Student: The target is a putative pre-16S rRNA nuclease from Peptostreptococcaceae.

Target sequence: MRRILGLDIGDKRIGIAVSDLLGMMAQPLYTLTRKSTKEAINEIAEIIQKEDIKQVVVGLPKNMDSSEGIQAKRTRDFSQLLLEKTNSNIEIIYCDERLTSKMARQSLSHMKLAKAKEKKLIDTAAAVHILQGYLDSKK

Starting minibinder: GLTSREHKEQLRSLRGTIAFFAANVKRLKDDGDYRAVYEFHKRMLARYKAALAEAKRLHAEQRARHRAAGLDPSNSDLQ

Predicted starting complex, target first:
């Protein structure tokens, strides 16, 4: 079975998770700090190549009325660049996370954790949550 | 079923994820301002612990089926 990649795409950091070999349980991988869009795309494309990933699950933070705000647009723009970098050899799967993604981000954003390492662990956990939600929907 | 190698990798994966969430639960313990985040991590930890227990149970059942079929119970790679 192929591993599936999960992404929590933010403005400053991207949380990354990967499925187990059975495609059942999400695992934390790490969180990258975005220096530039090009560098972030290259780093994620490298993971995709090394792990032979064909599916990438991306959290899409829609508004409650299903409309998409600026964060959703930025998420889609990043995902399009990733498709281009991988020559469209992957499938991007958006997880509609209106309540679930918003609740997880709000819960994590209230932490008094100021250090970069702690923020990265929270973002990685969010990526695990996003990927696990997709894996559960396929069971 | 899983081969013995596949089962070992499954356990390694589950244990690594359990360790990740357990560390975050410990880090967040006693910070009353972040109860929702703490509870989220506790739920994820419990979920992965249950998945580990289930993986062990399914493997034990698989070994029992091999014994009933006349296969050597210690040779789970023949699954």
């Amino acid at each position: 079975m192929r591993r599936i990649l999960g992404l929590d795409i933010g403005d400053k950091r991207i949380g990354i998770a990967v499925s187990d070999l059975l495609g059942m349980m999400a695992q934390p991988l790490y969180t990258l700090t975005r220096k530039s869009t090009k560098e972030a795309i290259n780093e994620i494309a490298e993971i995709i190549q090394k792990e032979d990933i064909k599916q990438v699950v991306v959290g899409l933070p829609k508004n409650m009325d299903s409309s998409e705000g600026i964060q959703a647009k930025r998420t889609r723009d990043f995902s399009q660049l990733l498709l281009e970098k991988t020559n469209s050899n992957i499938e991007i799967i958006y997880c509609d996370e209106r309540l679930t993604s918003k609740m997880a981000r709000q819960s994590l954003s209230h932490m008094k954790l100021a250090k970069a390492k702690e923020k990265k662990l929270i973002d990685t956990a969010a990526a695990v949550h996003i990927l696990q939600g997709y894996l559960d929907s396929k069971k | 079923g899983l081969t013995s190698r596949e089962h070992k990798e499954q356990l390694r994966s589950l244990r690594g994820t359990i360790a990740f969430f357990a560390a975050n639960v410990k880090r967040l313990k006693d910070d009353g301002d972040y109860r929702a985040v703490y509870e989220f991590h506790k739920r994820m930890l419990a979920r992965y612990k249950a998945a580990l227990a289930e993986a062990k149970r399914l493997h034990a059942e698989q070994r029992a089926r091999h014994r009933a079929a006349g296969l050597d119970p210690s040779n789970s790679d023949l699954q």

Tutor: All structures and binding changes here are computed predictions, not measurements.

Student: How does the binder swap D33A affect complex formation?

Tutor: It is predicted to leave it unaffected. Neither aspartate nor alanine at this binder loop position makes a lasting contact with the target. The starting design remains the baseline.

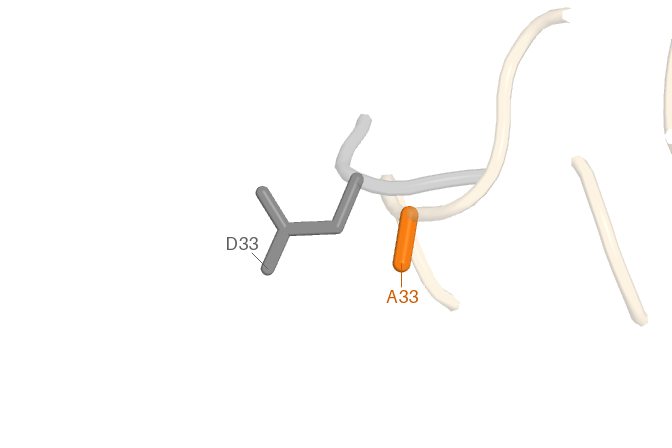
D33A, with the old binder overlaid on the new pose: old side chains are gray, new ones orange and target residues blue, though none is near enough to draw here. Throughout, dashed lines are the polar contacts of just the one model drawn; the text goes by what most predictions agree on, which may be fewer bonds.

Student: With R47G, is binding tightened or loosened?

Tutor: Neither, by the prediction, so the baseline stays. On binder helix 2, Arg47 rests against target Gln132 and forms a salt bridge with Asp136. Glycine loses both, but also removes a positive charge near target Lys139, which may compensate.

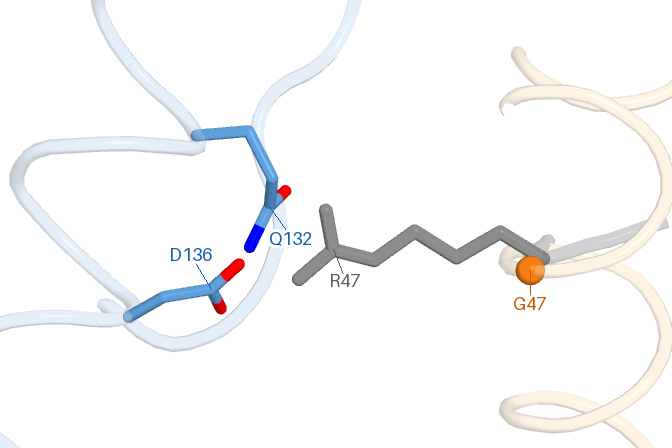
R47G beside target Gln132 and Asp136.

Student: What's the likely effect of F40H?

Tutor: No real change is predicted, so Phe40 stays. Both rings lie against target His129 from helix 2, suggesting that this contact tolerates a more polar ring.

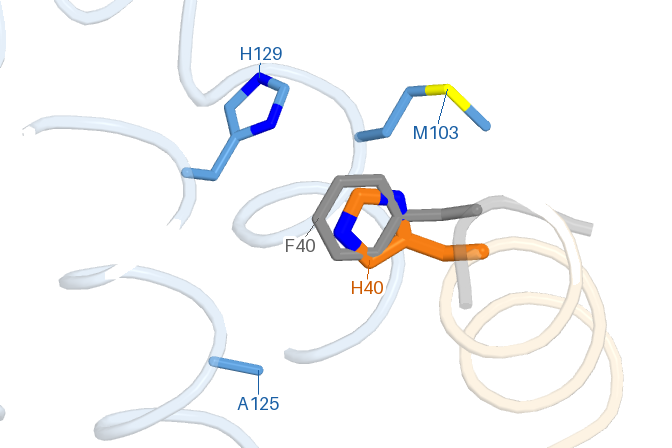
F40H with target Met103, Ala125 and His129.

Student: Suppose Y48A were present. Would this be a poorer binder?

Tutor: No, it is predicted to be far better, and becomes the baseline. Tyr48 on helix 2 touches target Met25 and Ala26, hydrogen bonding to the Ala26 backbone and to Gln132. Alanine keeps only Met25. Meanwhile, binder Gln10 gains hydrogen bonds to target Asp20 and the Leu21 backbone, while binder Phe20 and Phe21 leave target Ala125. Perhaps the bulky tyrosine, despite its contacts, keeps the helices from settling well.

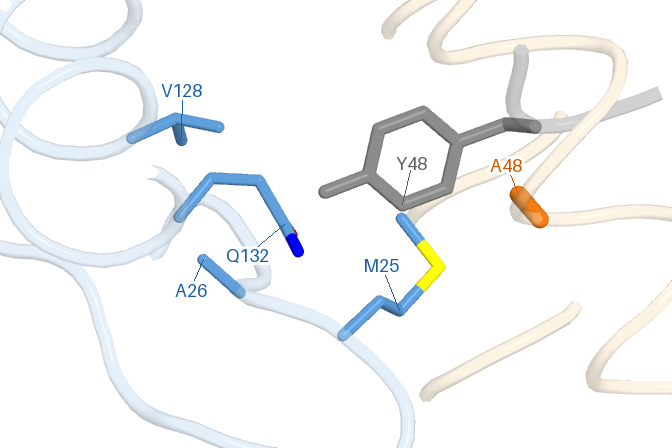
Y48A among target Met25, Ala26, Val128 and Gln132.

Student: Is Q10D with V37T an improvement on that baseline?

Tutor: No, a predicted step backward, so neither is kept. On helix 1, Asp10 gains a salt bridge with target Arg3, but replaces the hydrogen bond to target Asp20 with a close pair of negative charges. On helix 2, the more polar Thr37 only grazes target Ser107, where valine sits snugly. Either swap could be responsible.

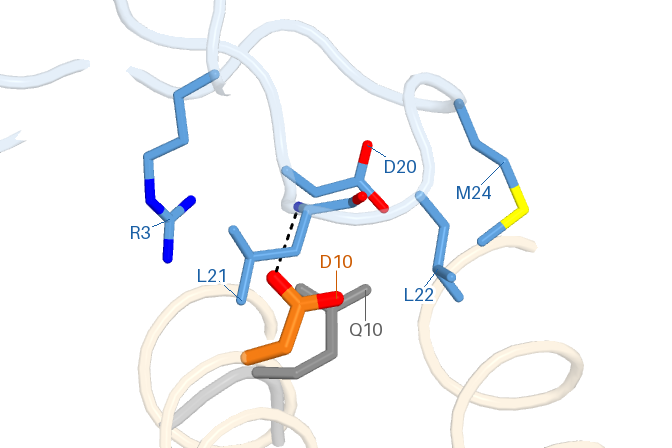
Q10D with target Arg3, Asp20 and Leu21.

Student: Should I expect E9D with R47Q to boost binding?

Tutor: No, expect a decline, so the baseline holds. Shortening Glu9 on helix 1 loses its salt bridge with target Arg3. Binder Gln47 still reaches target Met25, but loses Gln132 and the Asp136 bridge. The tolerance of R47G points toward position 9, but that round has a different baseline, and this one cannot separate the swaps.

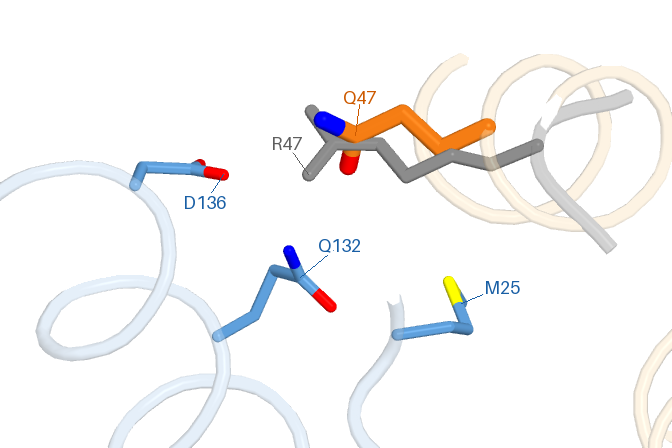
R47Q with target Met25, Gln132 and Asp136.

Student: What does L2M do to complex formation?

Tutor: Complex formation is predicted to be disfavoured, so Leu2 stays. Both side chains reach target Leu21 and Leu22 from the binder's opening loop. Binder Ala51 loses target Met25, but the local contacts don't explain the decline.

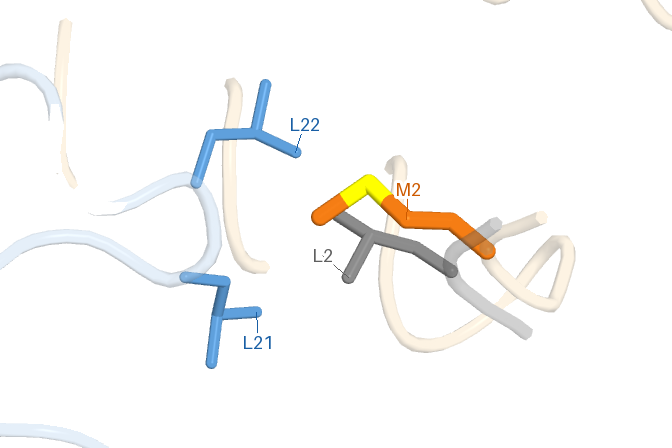
L2M beside target Leu21 and Leu22.

Student: Does E6W tighten or loosen binding?

Tutor: It loosens it greatly in the prediction, and is dropped. Glu6 on helix 1 just brushes target Leu21, and tryptophan just brushes target Met1. Binder Leu2, Gln10 and Ala51 lose packing against target Leu22, Asp20 and Met25, respectively, while contacts appear at target Ala114 and Leu121. The large ring may shift the binder without finding a pocket.

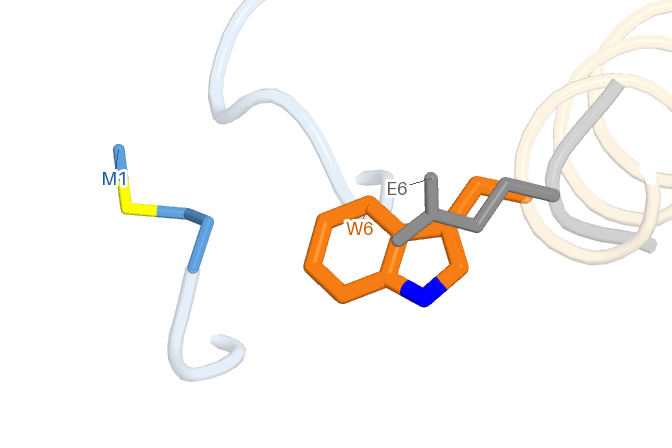
E6W near target Met1, with the old binder overlaid on the new pose.

Student: What is L14Q likely to do?

Tutor: No real change in binding is expected, and Leu14 stays. This helix 1 position trades hydrophobic contact with target Met25 for a hydrogen bond to target Gln27, while binder Thr17 loses its own bond to that glutamine. The gains and losses may cancel.

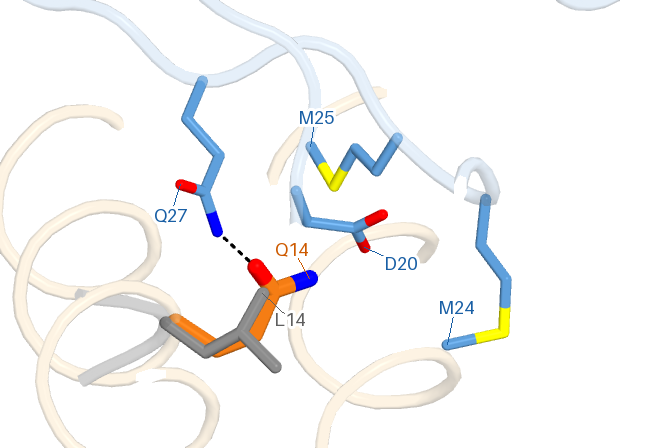
L14Q with target Asp20, Met24, Met25 and Gln27.

Student: Would T17G make a poorer binder?

Tutor: Yes, a poorer one is predicted, so Thr17 stays. From helix 1, it hydrogen bonds to target Gln27 and nestles against both Gln27 and Pro28. Glycine keeps only a faint touch on Gln27, and its flexibility may also weaken the helix.

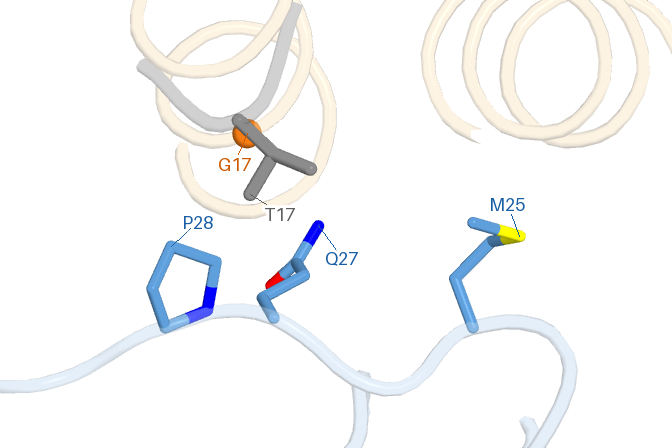
T17G with target Met25, Gln27 and Pro28.

Student: Does T17S with A55G improve on the baseline?

Tutor: No, the pair is a predicted setback and is dropped. Binder Ser17 has a hydroxyl but lacks threonine's hydrogen bond, and only skims target Gln27 and Pro28. On helix 2, Gly55 loses alanine's light contact with target Leu22 and Met24. This fits a preference for threonine, although the glycine could contribute.

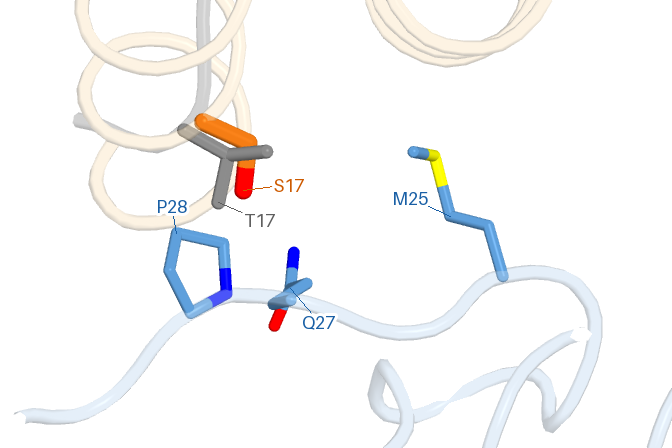
T17S with target Met25, Gln27 and Pro28.

Student: Should Y34Q boost binding?

Tutor: No, expect no change, and the same baseline. In the binder's loop, Tyr34 lies against target His110 and Met111 and hydrogen bonds to their backbones. Glutamine merely grazes target Ser107, so those contacts appear dispensable.

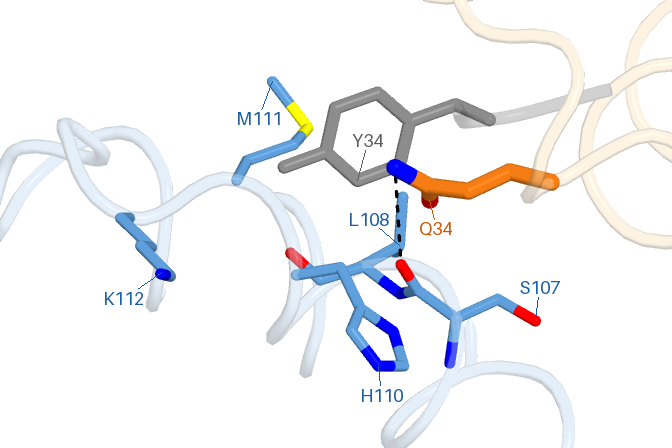
Y34Q near target Ser107, His110 and Met111.

Student: How does complex formation respond to D33T?

Tutor: It is predicted to be unaffected, so Asp33 stays. Like alanine, threonine finds no steady partner from this binder loop, consistent with a position outside the interface.

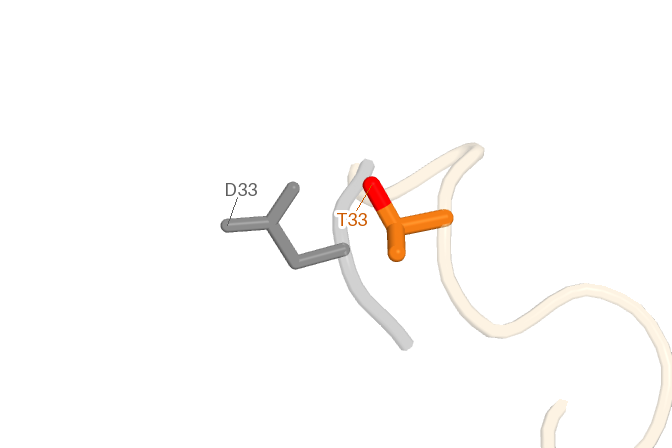
D33T, with no target residue near enough to draw.

Student: With V37L, is binding tighter or looser?

Tutor: Tighter, by the prediction, and V37L joins Y48A in the baseline. Valine touches target Ser107, whereas leucine reaches from helix 2 to target Met111, Leu121 and Ile122. Its extra length plausibly lets it cover this hydrophobic patch. Other contacts shift too, with binder Phe21 moving from target Val128 to Met25 and Pro28.

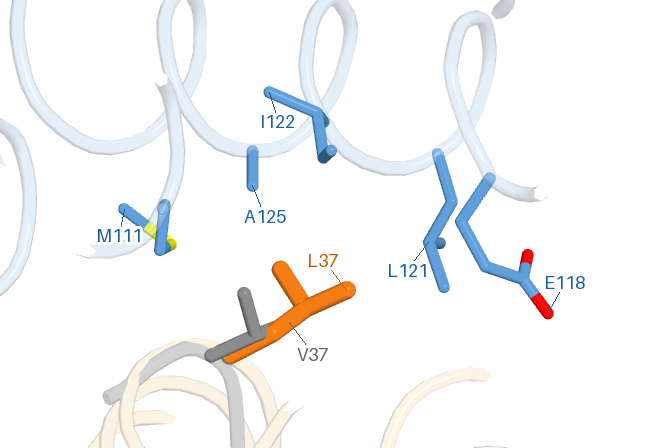
V37L with target Met111, Leu121 and Ile122, with the old binder overlaid on the new pose.

Student: What's the likely effect of R27M?

Tutor: A large predicted loss in binding, so Arg27 stays. From helix 1 it forms a salt bridge with target Glu118. Neutral methionine touches target Ile122 instead, and binder Tyr34 loses target Lys117 and Glu118. The charge pair may anchor this end of the binder in a way that hydrophobic contact cannot.

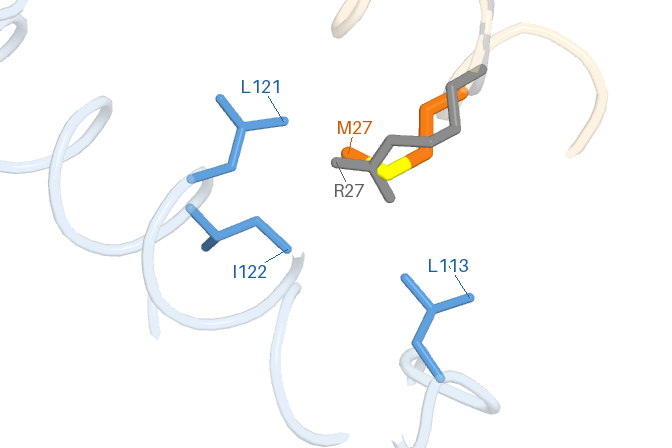
R27M near target Leu113, Leu121 and Ile122, with the old binder overlaid on the new pose.

Student: Suppose the binder carried E6D. Would it be poorer?

Tutor: No, it is predicted to be about as good, and Glu6 stays. Both acidic side chains rest against target Leu21. Compared with tryptophan, this small change probably asks little adjustment of helix 1.

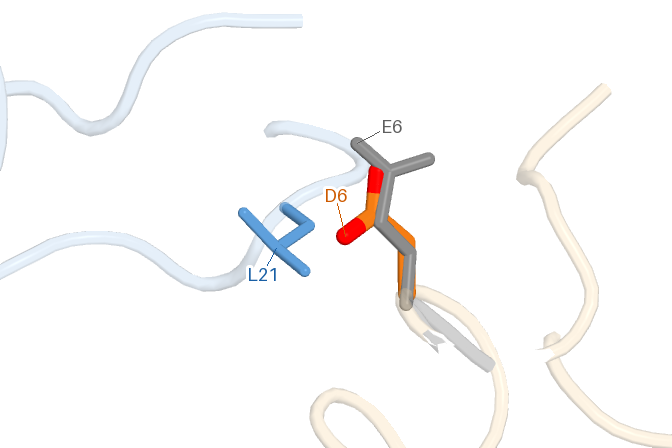
E6D beside target Leu21.

Student: Is Q10N with N24H an improvement?

Tutor: Yes, a predicted improvement, and both helix 1 swaps enter the baseline. Binder Asn10 keeps the hydrogen bonds to target Asp20 and the Leu21 backbone with a shorter, still neutral side chain. Binder His24 touches target Leu121, as asparagine does. Elsewhere, binder Leu14 and Leu58 gain target Asp20 and Leu22, respectively. The fit may be closer, but neither swap can take the credit alone.

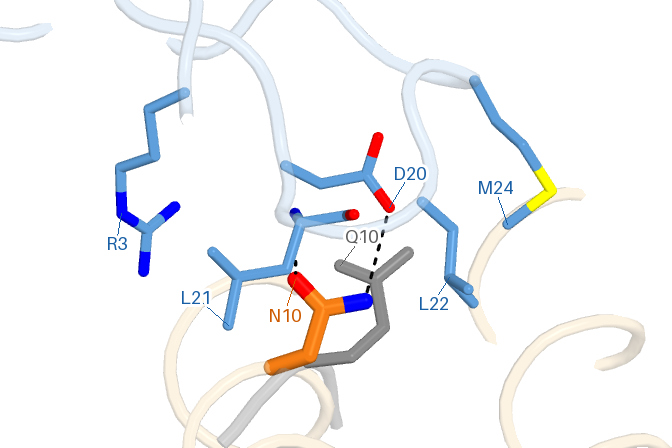
Q10N with target Asp20, Leu21 and Leu22.

Student: Should I expect a boost from H41F?

Tutor: No, expect no change, so His41 stays. On helix 2, phenylalanine keeps target Leu121 and adds Ala125, but binder Leu37 loses target Ile122, possibly offsetting the gain.

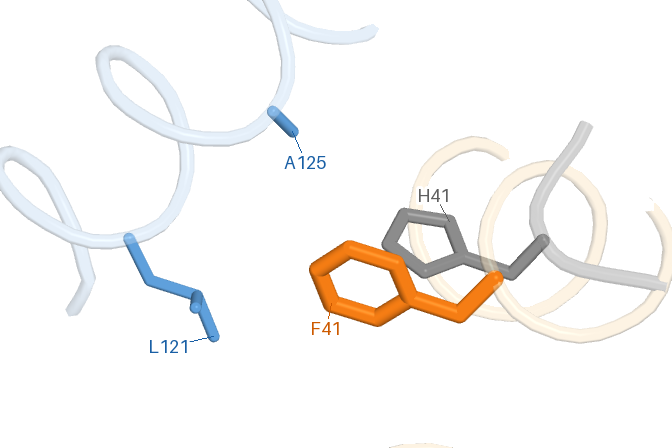
H41F beside target Leu121 and Ala125.

Student: Which variant ranks best overall?

Tutor: The one carrying Q10N, N24H, V37L and Y48A. It is predicted to bind far better than the start, with a confidently modelled interface.

Its sequence: GLTSREHKENLRSLRGTIAFFAAHVKRLKDDGDYRALYEFHKRMLARAKAALAEAKRLHAEQRARHRAAGLDPSNSDLQ

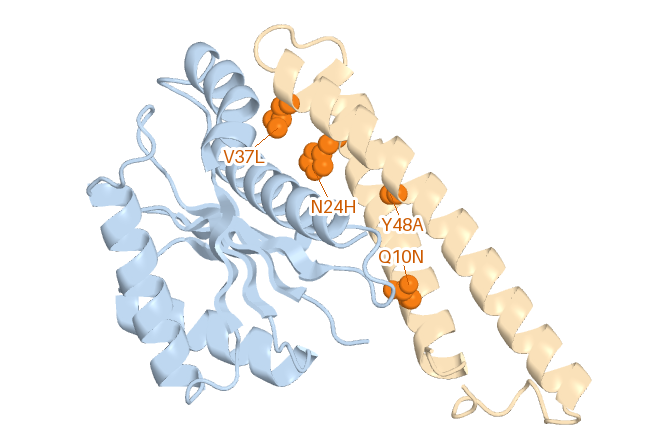
The final complex, with the target pale blue, the binder pale orange and side chains that differ from the start as orange spheres.

Student: What does this target want from a binder?

Tutor: On helix 1, the predictions favour a positive Arg27 facing target Glu118, and Thr17 bonding to target Gln27. They also favour a neutral amide, Asn10, beside target Asp20, together with His24 against target Leu121. Binder Glu9 may matter for reaching target Arg3. On helix 2, they favour a small Ala48 against target Met25 and a hydrophobic Leu37 reaching target Leu121 and Ile122. Binder Leu2, Phe20 and Phe21 supply further nonpolar contact, while positions 33, 34, 40 and 41 tolerate the swaps tried.

In the binder, the predictions argue against tryptophan at 6, tyrosine at 48, glycine at 17 and methionine at 2 or 27. Less certainly, since it comes paired with another swap, they also discourage an acid at 10 beside target Asp20.